Designing a minibinder against a histidine kinase/HSP90-like ATPase domain-containing protein from Pseudomonadota

The target sequence: MRQELELVRAYLELMHMRMPDRLQFDLQADEAALALRCPPMTLLSLVENAVRHGIDPSEEGGRIDVHVRVQDGRCRAEVSDTGVGLQRAGDGPGTGLATLRERLQLVFGGDAKLNLAVLVPHGVRAELDFPAQASPA

The starting binder, our first baseline: QSREERRVERKVKELEKFLEQMRAKFLKKKGLSKSEFREKAKTDPEVRAFLDRVREMVEEFLGADDEEEIDRLIERADEYVQ

Computed backbone of the complex, before any changes:
Amino acid sequence: MRQELELVRAYLELMHMRMPDRLQFDLQADEAALALRCPPMTLLSLVENAVRHGIDPSEEGGRIDVHVRVQDGRCRAEVSDTGVGLQRAGDGPGTGLATLRERLQLVFGGDAKLNLAVLVPHGVRAELDFPAQASPA
Amino acid sequence: QSREERRVERKVKELEKFLEQMRAKFLKKKGLSKSEFREKAKTDPEVRAFLDRVREMVEEFLGADDEEEIDRLIERADEYVQ
Repeated sequence: MRQELELVRAYLELMHMRMPDRLQFDLQADEAALALRCPPMTLLSLVENAVRHGIDPSEEGGRIDVHVRVQDGRCRAEVSDTGVGLQRAGDGPGTGLATLRERLQLVFGGDAKLNLAVLVPHGVRAELDFPAQASPA
Repeated sequence: QSREERRVERKVKELEKFLEQMRAKFLKKKGLSKSEFREKAKTDPEVRAFLDRVREMVEEFLGADDEEEIDRLIERADEYVQ
């Protein structure tokens, strides 16, 4: 998880420099989450989707919040944006999420969930929930 | 270790390298502060095009599925940081 969050931070810092008036971000993680196993590029895929589909199409831009919490043997990682929301009715975030769901199935054997919610007044919340398992040293 | 696991590990390593080199290039080029660079990004087409290329490169790395595509991305990333 530590390496994934560092990758996400580096990306978001560059995207903030790209859109300084249009993108703000916050990245918060429980200390207990940093040593946990996370499939590579999982959070980065969610964050890149938030930038490409949420923030880039928004003239006013918005914010992206990345929150990672550990509770009751579960890791919950949340990527929320205040962007335009889902671009087309019924189309959702596209096939990228299907690929991510398949990868989660391979790593966690169906004990992982990816849920999306449309936010009010606009935006998307992507929530990833998986077992809190220590990363191999 | 599976072939897919090796490809994913390779993508992660190269993407980390690319992002770190881009951040270093920003801070080193002309001695600009973060705020000075932000001002140039608003008005300088070359700075804006540079940051657009970073976003595009990350998208391509995330979508790359075979070794030949990853090889081409690595070569382009290396040329871009020069």

Every structure and binding outcome here is a model's prediction, not a measurement.

Does changing the binder's Arg38 to Ile and Leu51 to Lys make it stickier? Arg38, in the second helix, hydrogen-bonds to the target's His16 and touches Pro20; Leu51, in the third, rests on the target's Met17 and Arg18. No, it is predicted to be far less sticky, with no reliable bound structure. Isoleucine cannot make that hydrogen bond, and lysine may be repelled by Arg18.

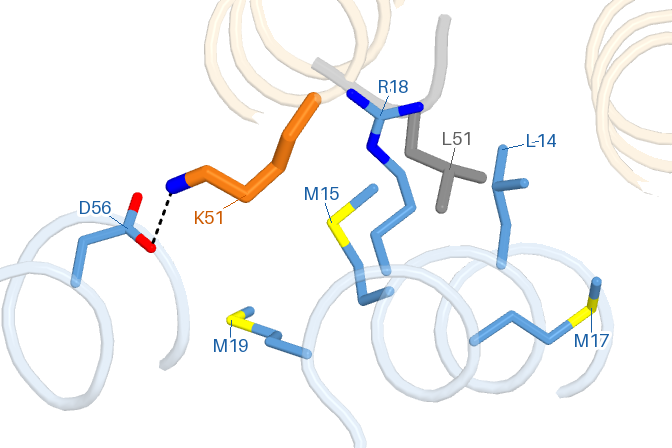
Leu51 to Lys near the target's Leu14, Met17 and Arg18, with the old side chain gray, the new one orange and target residues blue. Only one of the repeated predictions is pictured each time, with dashes for its possible hydrogen bonds; some don't hold up in repeat predictions, and the text doesn't count them.

Do Arg23 to Phe and Glu59 to Met cost us anything? The binder's first-helix Arg23 forms a salt bridge with the target's Glu13, and its third-helix Glu59 with the target's Arg52. Yes, much predicted binding is lost, and the placement becomes uncertain. Removing both charge pairs is a plausible cause.

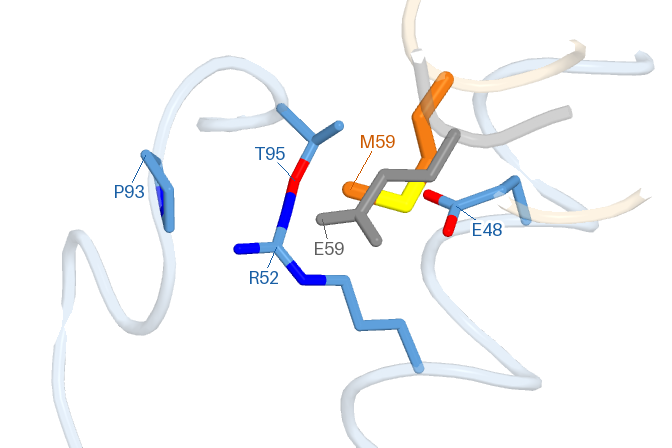
Glu59 to Met beside the target's Glu48 and Arg52.

If we introduce Leu19 to Tyr, Leu51 to Gln and Leu62 to Lys, does binding go down? These binder leucines cover, respectively, the target's Ala10, Tyr11 and Leu14; Met17 and Arg18; and Met41, Leu44 and Glu48. Yes, predicted binding drops sharply, and no convincing complex emerges. More polar side chains probably suit these largely greasy patches poorly.

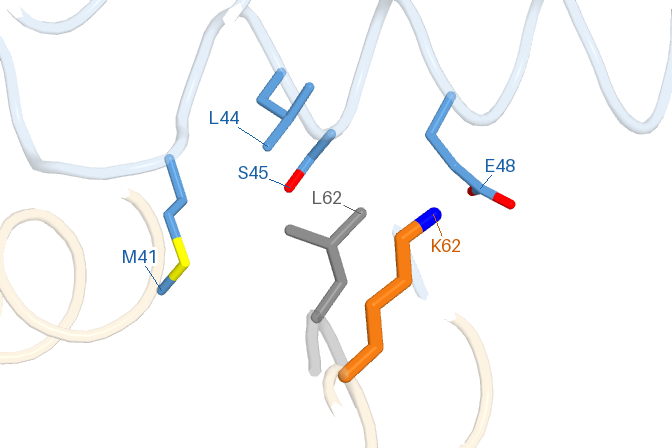
Leu62 to Lys, laid onto the earlier design's pose, near the target's Met41, Leu44 and Glu48.

What do Leu15 to Met and Glu59 to Met do to affinity? The binder's first-helix Leu15 leans on the target's Leu7, while Glu59 pairs with the target's Arg52. Predicted affinity decreases greatly, and the model cannot settle on an arrangement. A floppier side chain against Leu7 or the missing salt bridge could be responsible.

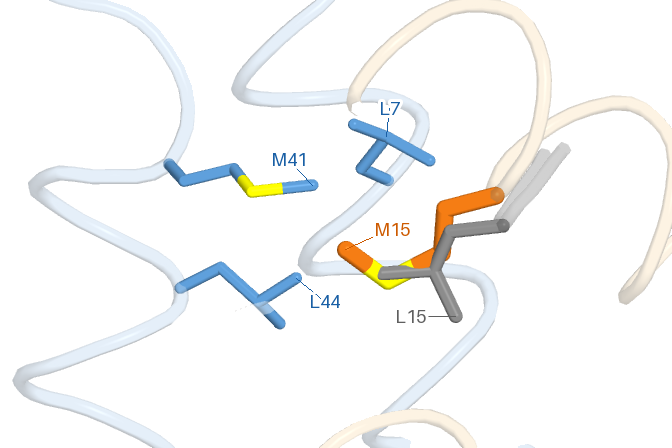
Leu15 to Met near the target's Leu7, Met41 and Leu44.

Are Lys42 to Ala, Asp52 to Ser and Arg55 to Lys together enhancing, reducing or neutral for affinity? These binder residues form salt bridges with the target's Asp21, Arg18 and Glu48, respectively. They are strongly reducing in the prediction, which yields no dependable complex. Alanine and serine give up charge pairing, and lysine has less reach than arginine, so each may contribute.

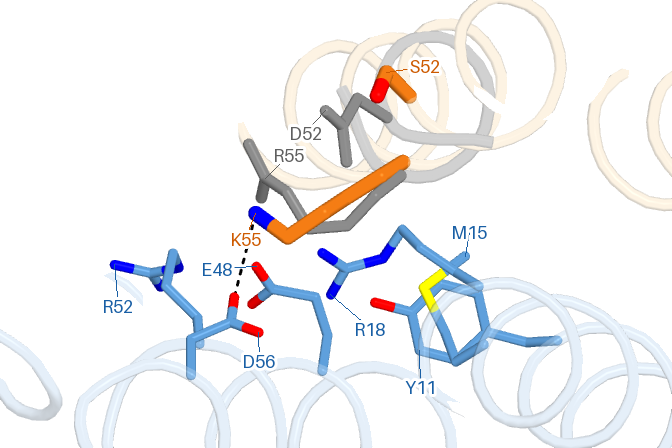
Arg55 to Lys and Asp52 to Ser near the target's Arg18, Glu48 and Arg52.

Would we regret ordering Glu4 to Leu, Arg23 to Glu and Leu51 to Phe? The binder's Glu4, early in the first helix, has no stable partner; Arg23 pairs with the target's Glu13, and Leu51 meets its Met17 and Arg18. Probably, since predicted binding gets worse. Phe51 also reaches the target's Leu14, but the binder's Val54 loses it. Glu23 cannot keep the salt bridge, which may outweigh any added packing.

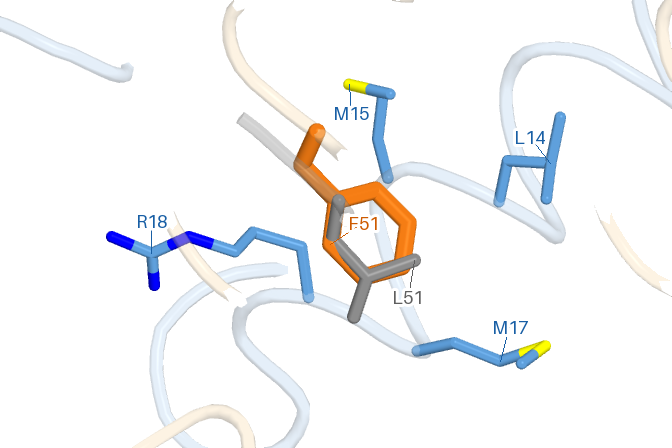
Leu51 to Phe against the target's Leu14, Met17 and Arg18.

Do Glu4 to Arg and Leu51 to Met make the binder stickier? Glu4 is still unengaged, and Leu51 still lies on the target's Met17 and Arg18. No, the variant is modelled as far less sticky, without a trustworthy placement. The old contacts do not explain so large a loss.

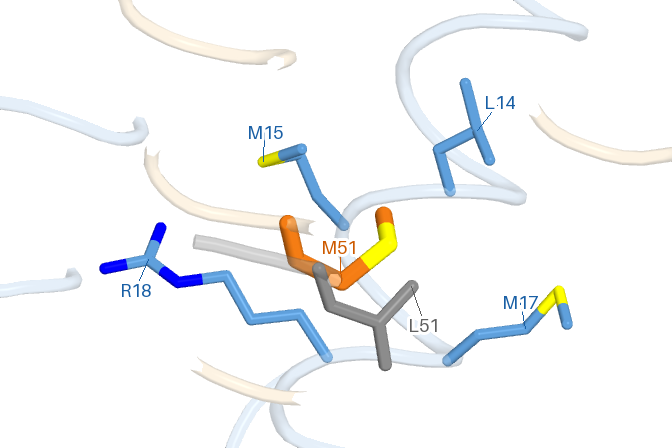
Leu51 to Met near the target's Leu14, Met17 and Arg18.

Do Val8 to Leu and Arg55 to His cost us any binding? The binder's first-helix Val8 touches the target's Pro40. Its third-helix Arg55 pairs with the target's Glu48 but sits close to the like charges of Arg18 and Arg52. No, predicted binding gains greatly, and this variant becomes the baseline.

Leu8 now reaches the target's Arg103 as well. His55 hydrogen-bonds to the target's Tyr11, Arg52 and Asp56 while lying against Met15, Arg18 and Val51. Elsewhere, the binder's Glu4 meets the target's Leu106, and Glu5 meets its Arg37 and Val107, although the binder's Leu19 loses its contacts. A mostly uncharged ring probably relieves repulsion, and the longer leucine may anchor the first helix, but we cannot divide the credit.

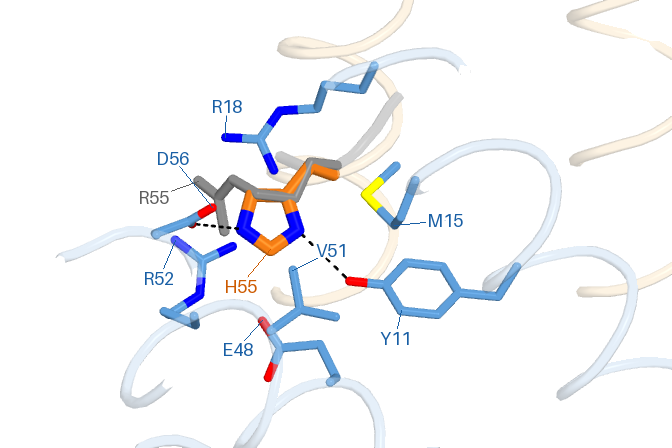
Arg55 to His among the target's Tyr11, Met15, Arg18, Arg52 and Asp56.

If we introduce Phe37 to Tyr, Lys42 to Leu and Glu59 to Asp, does binding go down? In the binder's second helix, Phe37 touches the target's Met17 and Lys42 its Pro20; Glu59 pairs with its Arg52. Yes, it is predicted to drop. All those contacts survive, but the binder's Glu5 and Glu9 slip off the target's Val107 and Pro40, perhaps reflecting a small shift in fit.

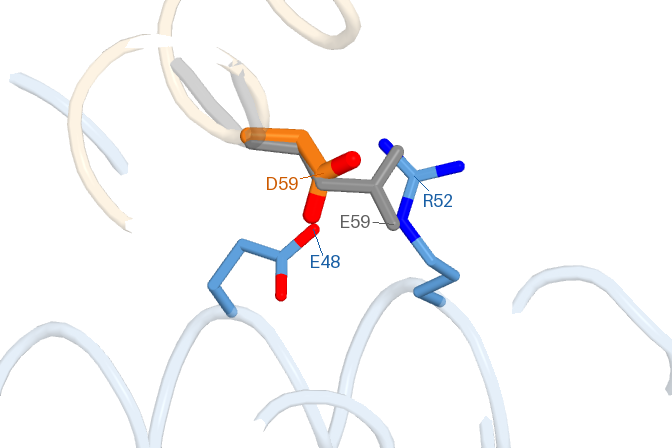
Glu59 to Asp beside the target's Glu48 and Arg52.

How do Gln1 to Asn, Lys11 to His and Val54 to Lys affect affinity? The binder's terminal Gln1 touches the target's Pro136, Lys11 lies on its Met41 near Arg103, and Val54 grazes its Leu14 and Met15. Computed affinity decreases steeply, leaving the binding position unresolved. Putting Lys54's charge beside hydrophobic residues is one possible cause.

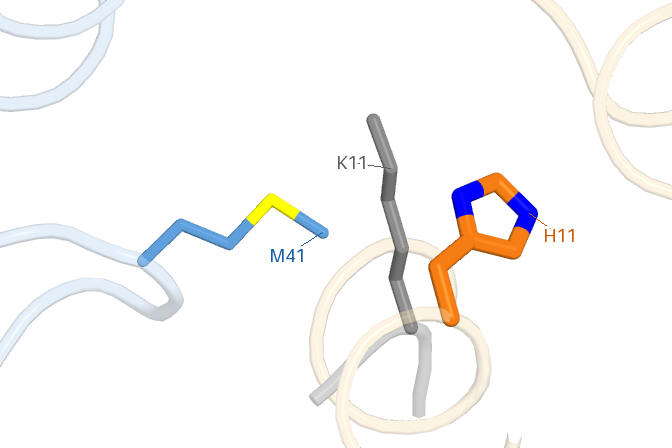
Lys11 to His beside the target's Met41.

Where do Glu59 to Met and Asp78 to Asn fall: enhancing, reducing or neutral? The binder's Glu59 pairs with the target's Arg52, close to Glu48, while Asp78, in its fourth helix, has no regular partner. They are predicted to be strongly affinity-reducing. Met59 touches both target residues but cannot form a salt bridge, and His55 loses its hydrogen bonding to Arg52. In this setting, Glu59 may help hold Arg52 in place for the histidine.

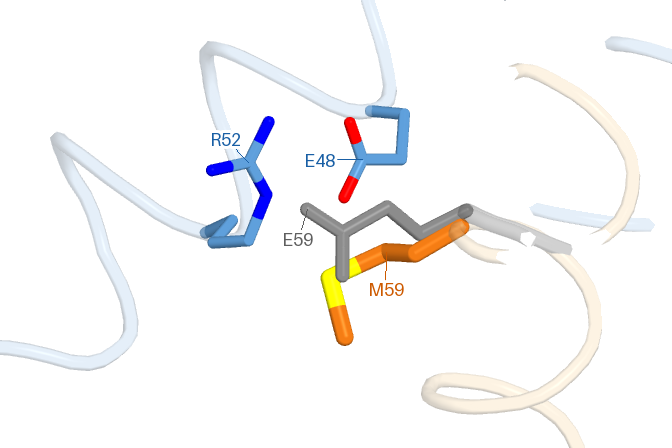
Glu59 to Met against the target's Glu48 and Arg52.

Would we regret ordering Gln1 to Ser, Lys13 to Arg and Leu62 to Met? The binder's Gln1 touches the target's Pro136, Lys13 its Gln3, and Leu62 its Met41, Leu44 and Glu48. Probably, as predicted binding gets far worse. Met62 keeps leucine's partners, but Ser1 disengages, Arg13 only brushes Gln3, and the binder's Glu5 and Lys11 lose packing. A loosened first helix is the likelier explanation.

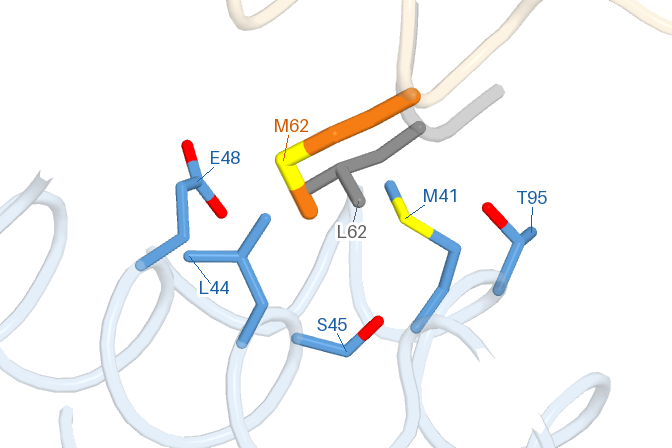
Leu62 to Met near the target's Met41, Leu44 and Glu48.

Do Lys13 to Val, His55 to Phe and Glu59 to Met make the binder stickier? Lys13 touches the target's Gln3, His55 hydrogen-bonds to its Tyr11, Arg52 and Asp56, and Glu59 pairs with its Arg52. No, it is predicted to be about equally sticky, and the baseline stays. Val13 scarcely reaches Gln3, Met59 lacks the salt bridge, and Phe55 fills histidine's site without hydrogen bonds. Ring packing may therefore be enough here, and phenylalanine may depend less on Glu59 than histidine does.

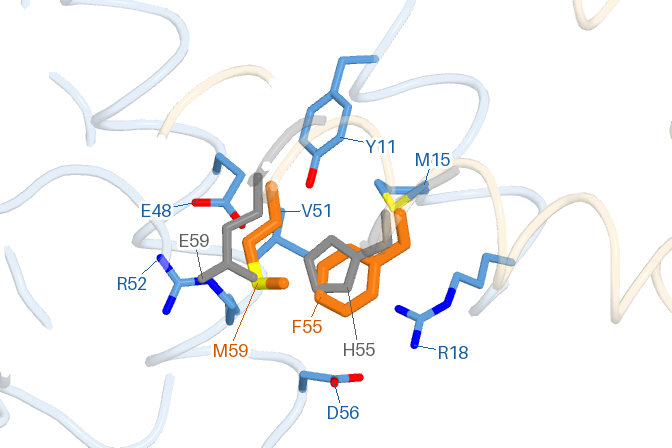
His55 to Phe and Glu59 to Met near the target's Met15, Arg18, Arg52 and Asp56.

Is there a cost to Ala41 to Leu, Glu59 to Lys and Leu62 to Ala? The binder's Ala41 touches the target's Met17, Glu59 pairs with its Arg52, and Leu62 covers its Met41 and Leu44. Yes, the predicted loss is large. Leu41 meets the target's Pro20 instead, Lys59 puts positive charge beside Arg52, and Ala62 trades its packing for a backbone hydrogen bond to the target's Arg103. Repulsion and an uncovered hydrophobic patch probably both hurt.

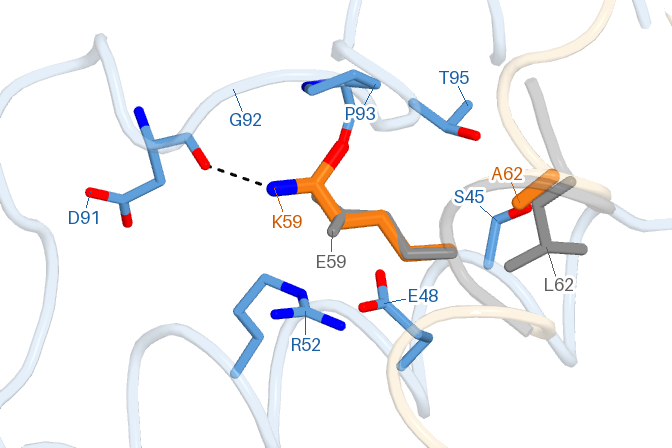
Leu62 to Ala and Glu59 to Lys near the target's Ser45, Glu48 and Arg52.

If we introduce Glu4 to Gln and Glu5 to Ile, does binding go down? The binder's Glu4 rests on the target's Leu106, while Glu5 pairs with its Arg37 and touches Val107. Yes, modelled binding drops. Both new side chains touch Leu106, but the salt bridge is gone, suggesting that added greasiness does not replace it.

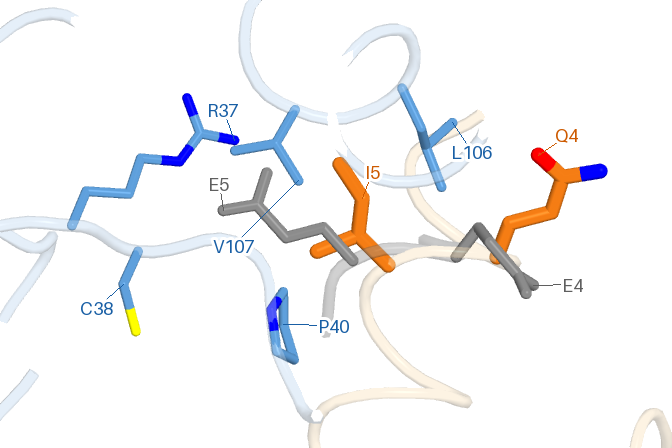
Glu5 to Ile and Glu4 to Gln near the target's Arg37, Leu106 and Val107.

What happens to affinity with Glu5 to Lys and Leu8 to Arg? The binder's Glu5 pairs with the target's Arg37, and Leu8 lies against its Pro40 and Arg103. Expected affinity decreases greatly. Lys5 finds no lasting partner, and Arg8 leaves Pro40 while staying beside Arg103. This arginine-bearing surface probably repels the added positive charges.

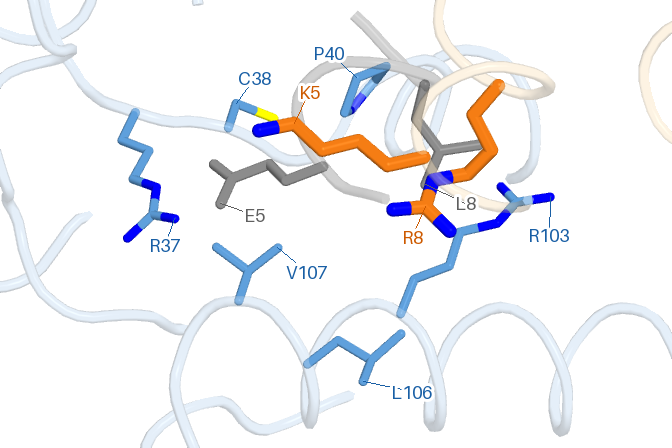
Leu8 to Arg and Glu5 to Lys near the target's Arg37, Pro40 and Arg103.

Should we class Ser2 to Ile with Glu16 to Arg as enhancing, reducing or neutral? The binder's Ser2 skims the target's Leu106, and its first-helix Glu16 sits near the like-charged target Glu6. The prediction is strongly affinity-reducing. Arg16 does form a salt bridge with Glu6, but Ile2 disengages, and the binder's Glu4, Glu5 and Glu9 lose their packing. The new charge pair may come at the price of shifting the helix.

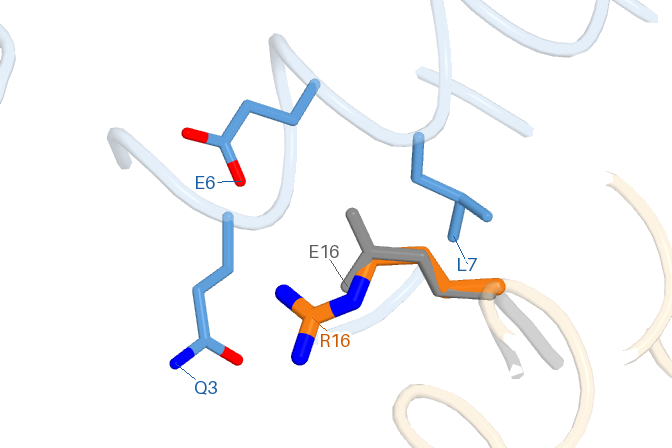
Glu16 to Arg near the target's Gln3, Glu6 and Leu7.

Would we regret ordering Arg48 to Lys, Leu62 to Met and Ala77 to Gly? The binder's Arg48 and Ala77 have no consistent target contact, while Leu62 ends the third helix against the target's Met41, Leu44 and Glu48. No, predicted binding improves, and this becomes the baseline. Lys48 and Gly77 remain unengaged, while Met62 adds the target's Ser45 to leucine's partners. Flexible methionine may fit the patch better, but it also appeared in a much poorer variant, so its benefit is uncertain.

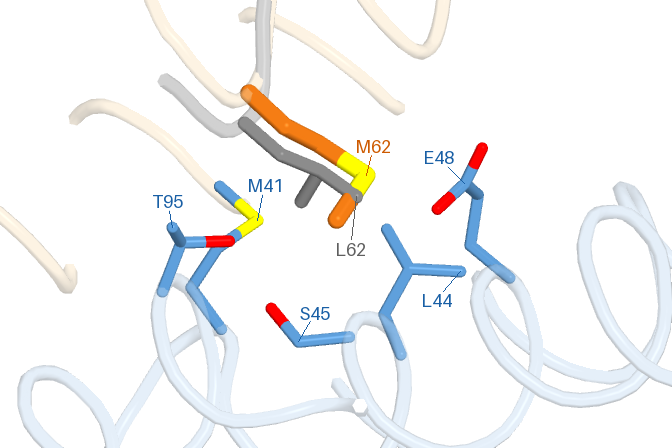
Leu62 to Met against the target's Met41, Leu44, Ser45 and Glu48.

Do Glu4 to Trp and Ala41 to Glu make the binder stickier? Glu4 touches the target's Leu106, and Ala41 its Met17. No, it is predicted to be far less sticky, with no credible docking. Tryptophan may be too bulky, or glutamate too polar for the methionine.

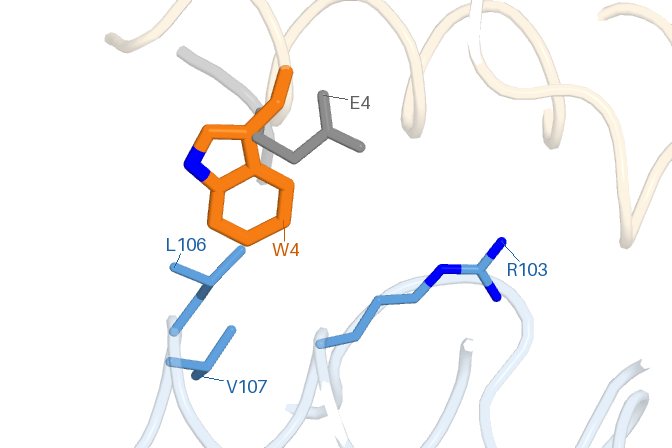
Glu4 to Trp near the target's Arg103, Leu106 and Val107.

The best design overall carries Val8 to Leu, Arg48 to Lys, Arg55 to His, Leu62 to Met and Ala77 to Gly. It is predicted to bind far better than the start, with a confidently modelled interface.

Its sequence: QSREERRLERKVKELEKFLEQMRAKFLKKKGLSKSEFREKAKTDPEVKAFLDRVHEMVEEFMGADDEEEIDRLIERGDEYVQ

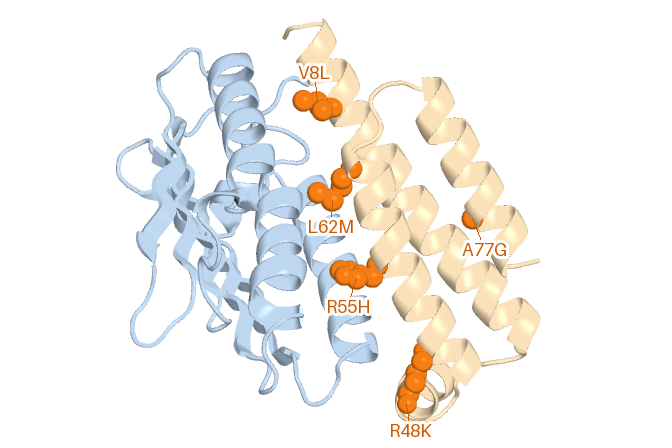
The final complex, with the target pale blue, the binder pale orange and the side chains that differ from the start as orange spheres.

So what does this target want? The predictions favor hydrophobic binder side chains on its greasy patches: Leu8 and Val12 on the target's Pro40, Leu15 on its Leu7, Phe37, Ala41 and Leu51 around its Met17, Val58 on its Tyr11, and methionine or leucine at 62 on its Met41 and Leu44. At binder position 55 they favor a ring between the target's Arg18 and Arg52, either histidine supported by Glu59 or possibly phenylalanine. They also favor acids facing the target's arginines: Glu5 for Arg37, Asp52 for Arg18 and Glu59 for Arg52.

Since the changes always came in groups, the warnings are inferences too. The predictions argue against positive charge at binder positions 5, 8, 55 and 59, polar side chains at 51 and 62, shrinking 62, and gaining a new contact at the expense of the first helix's hold on the target's Pro40, Leu106 and Val107.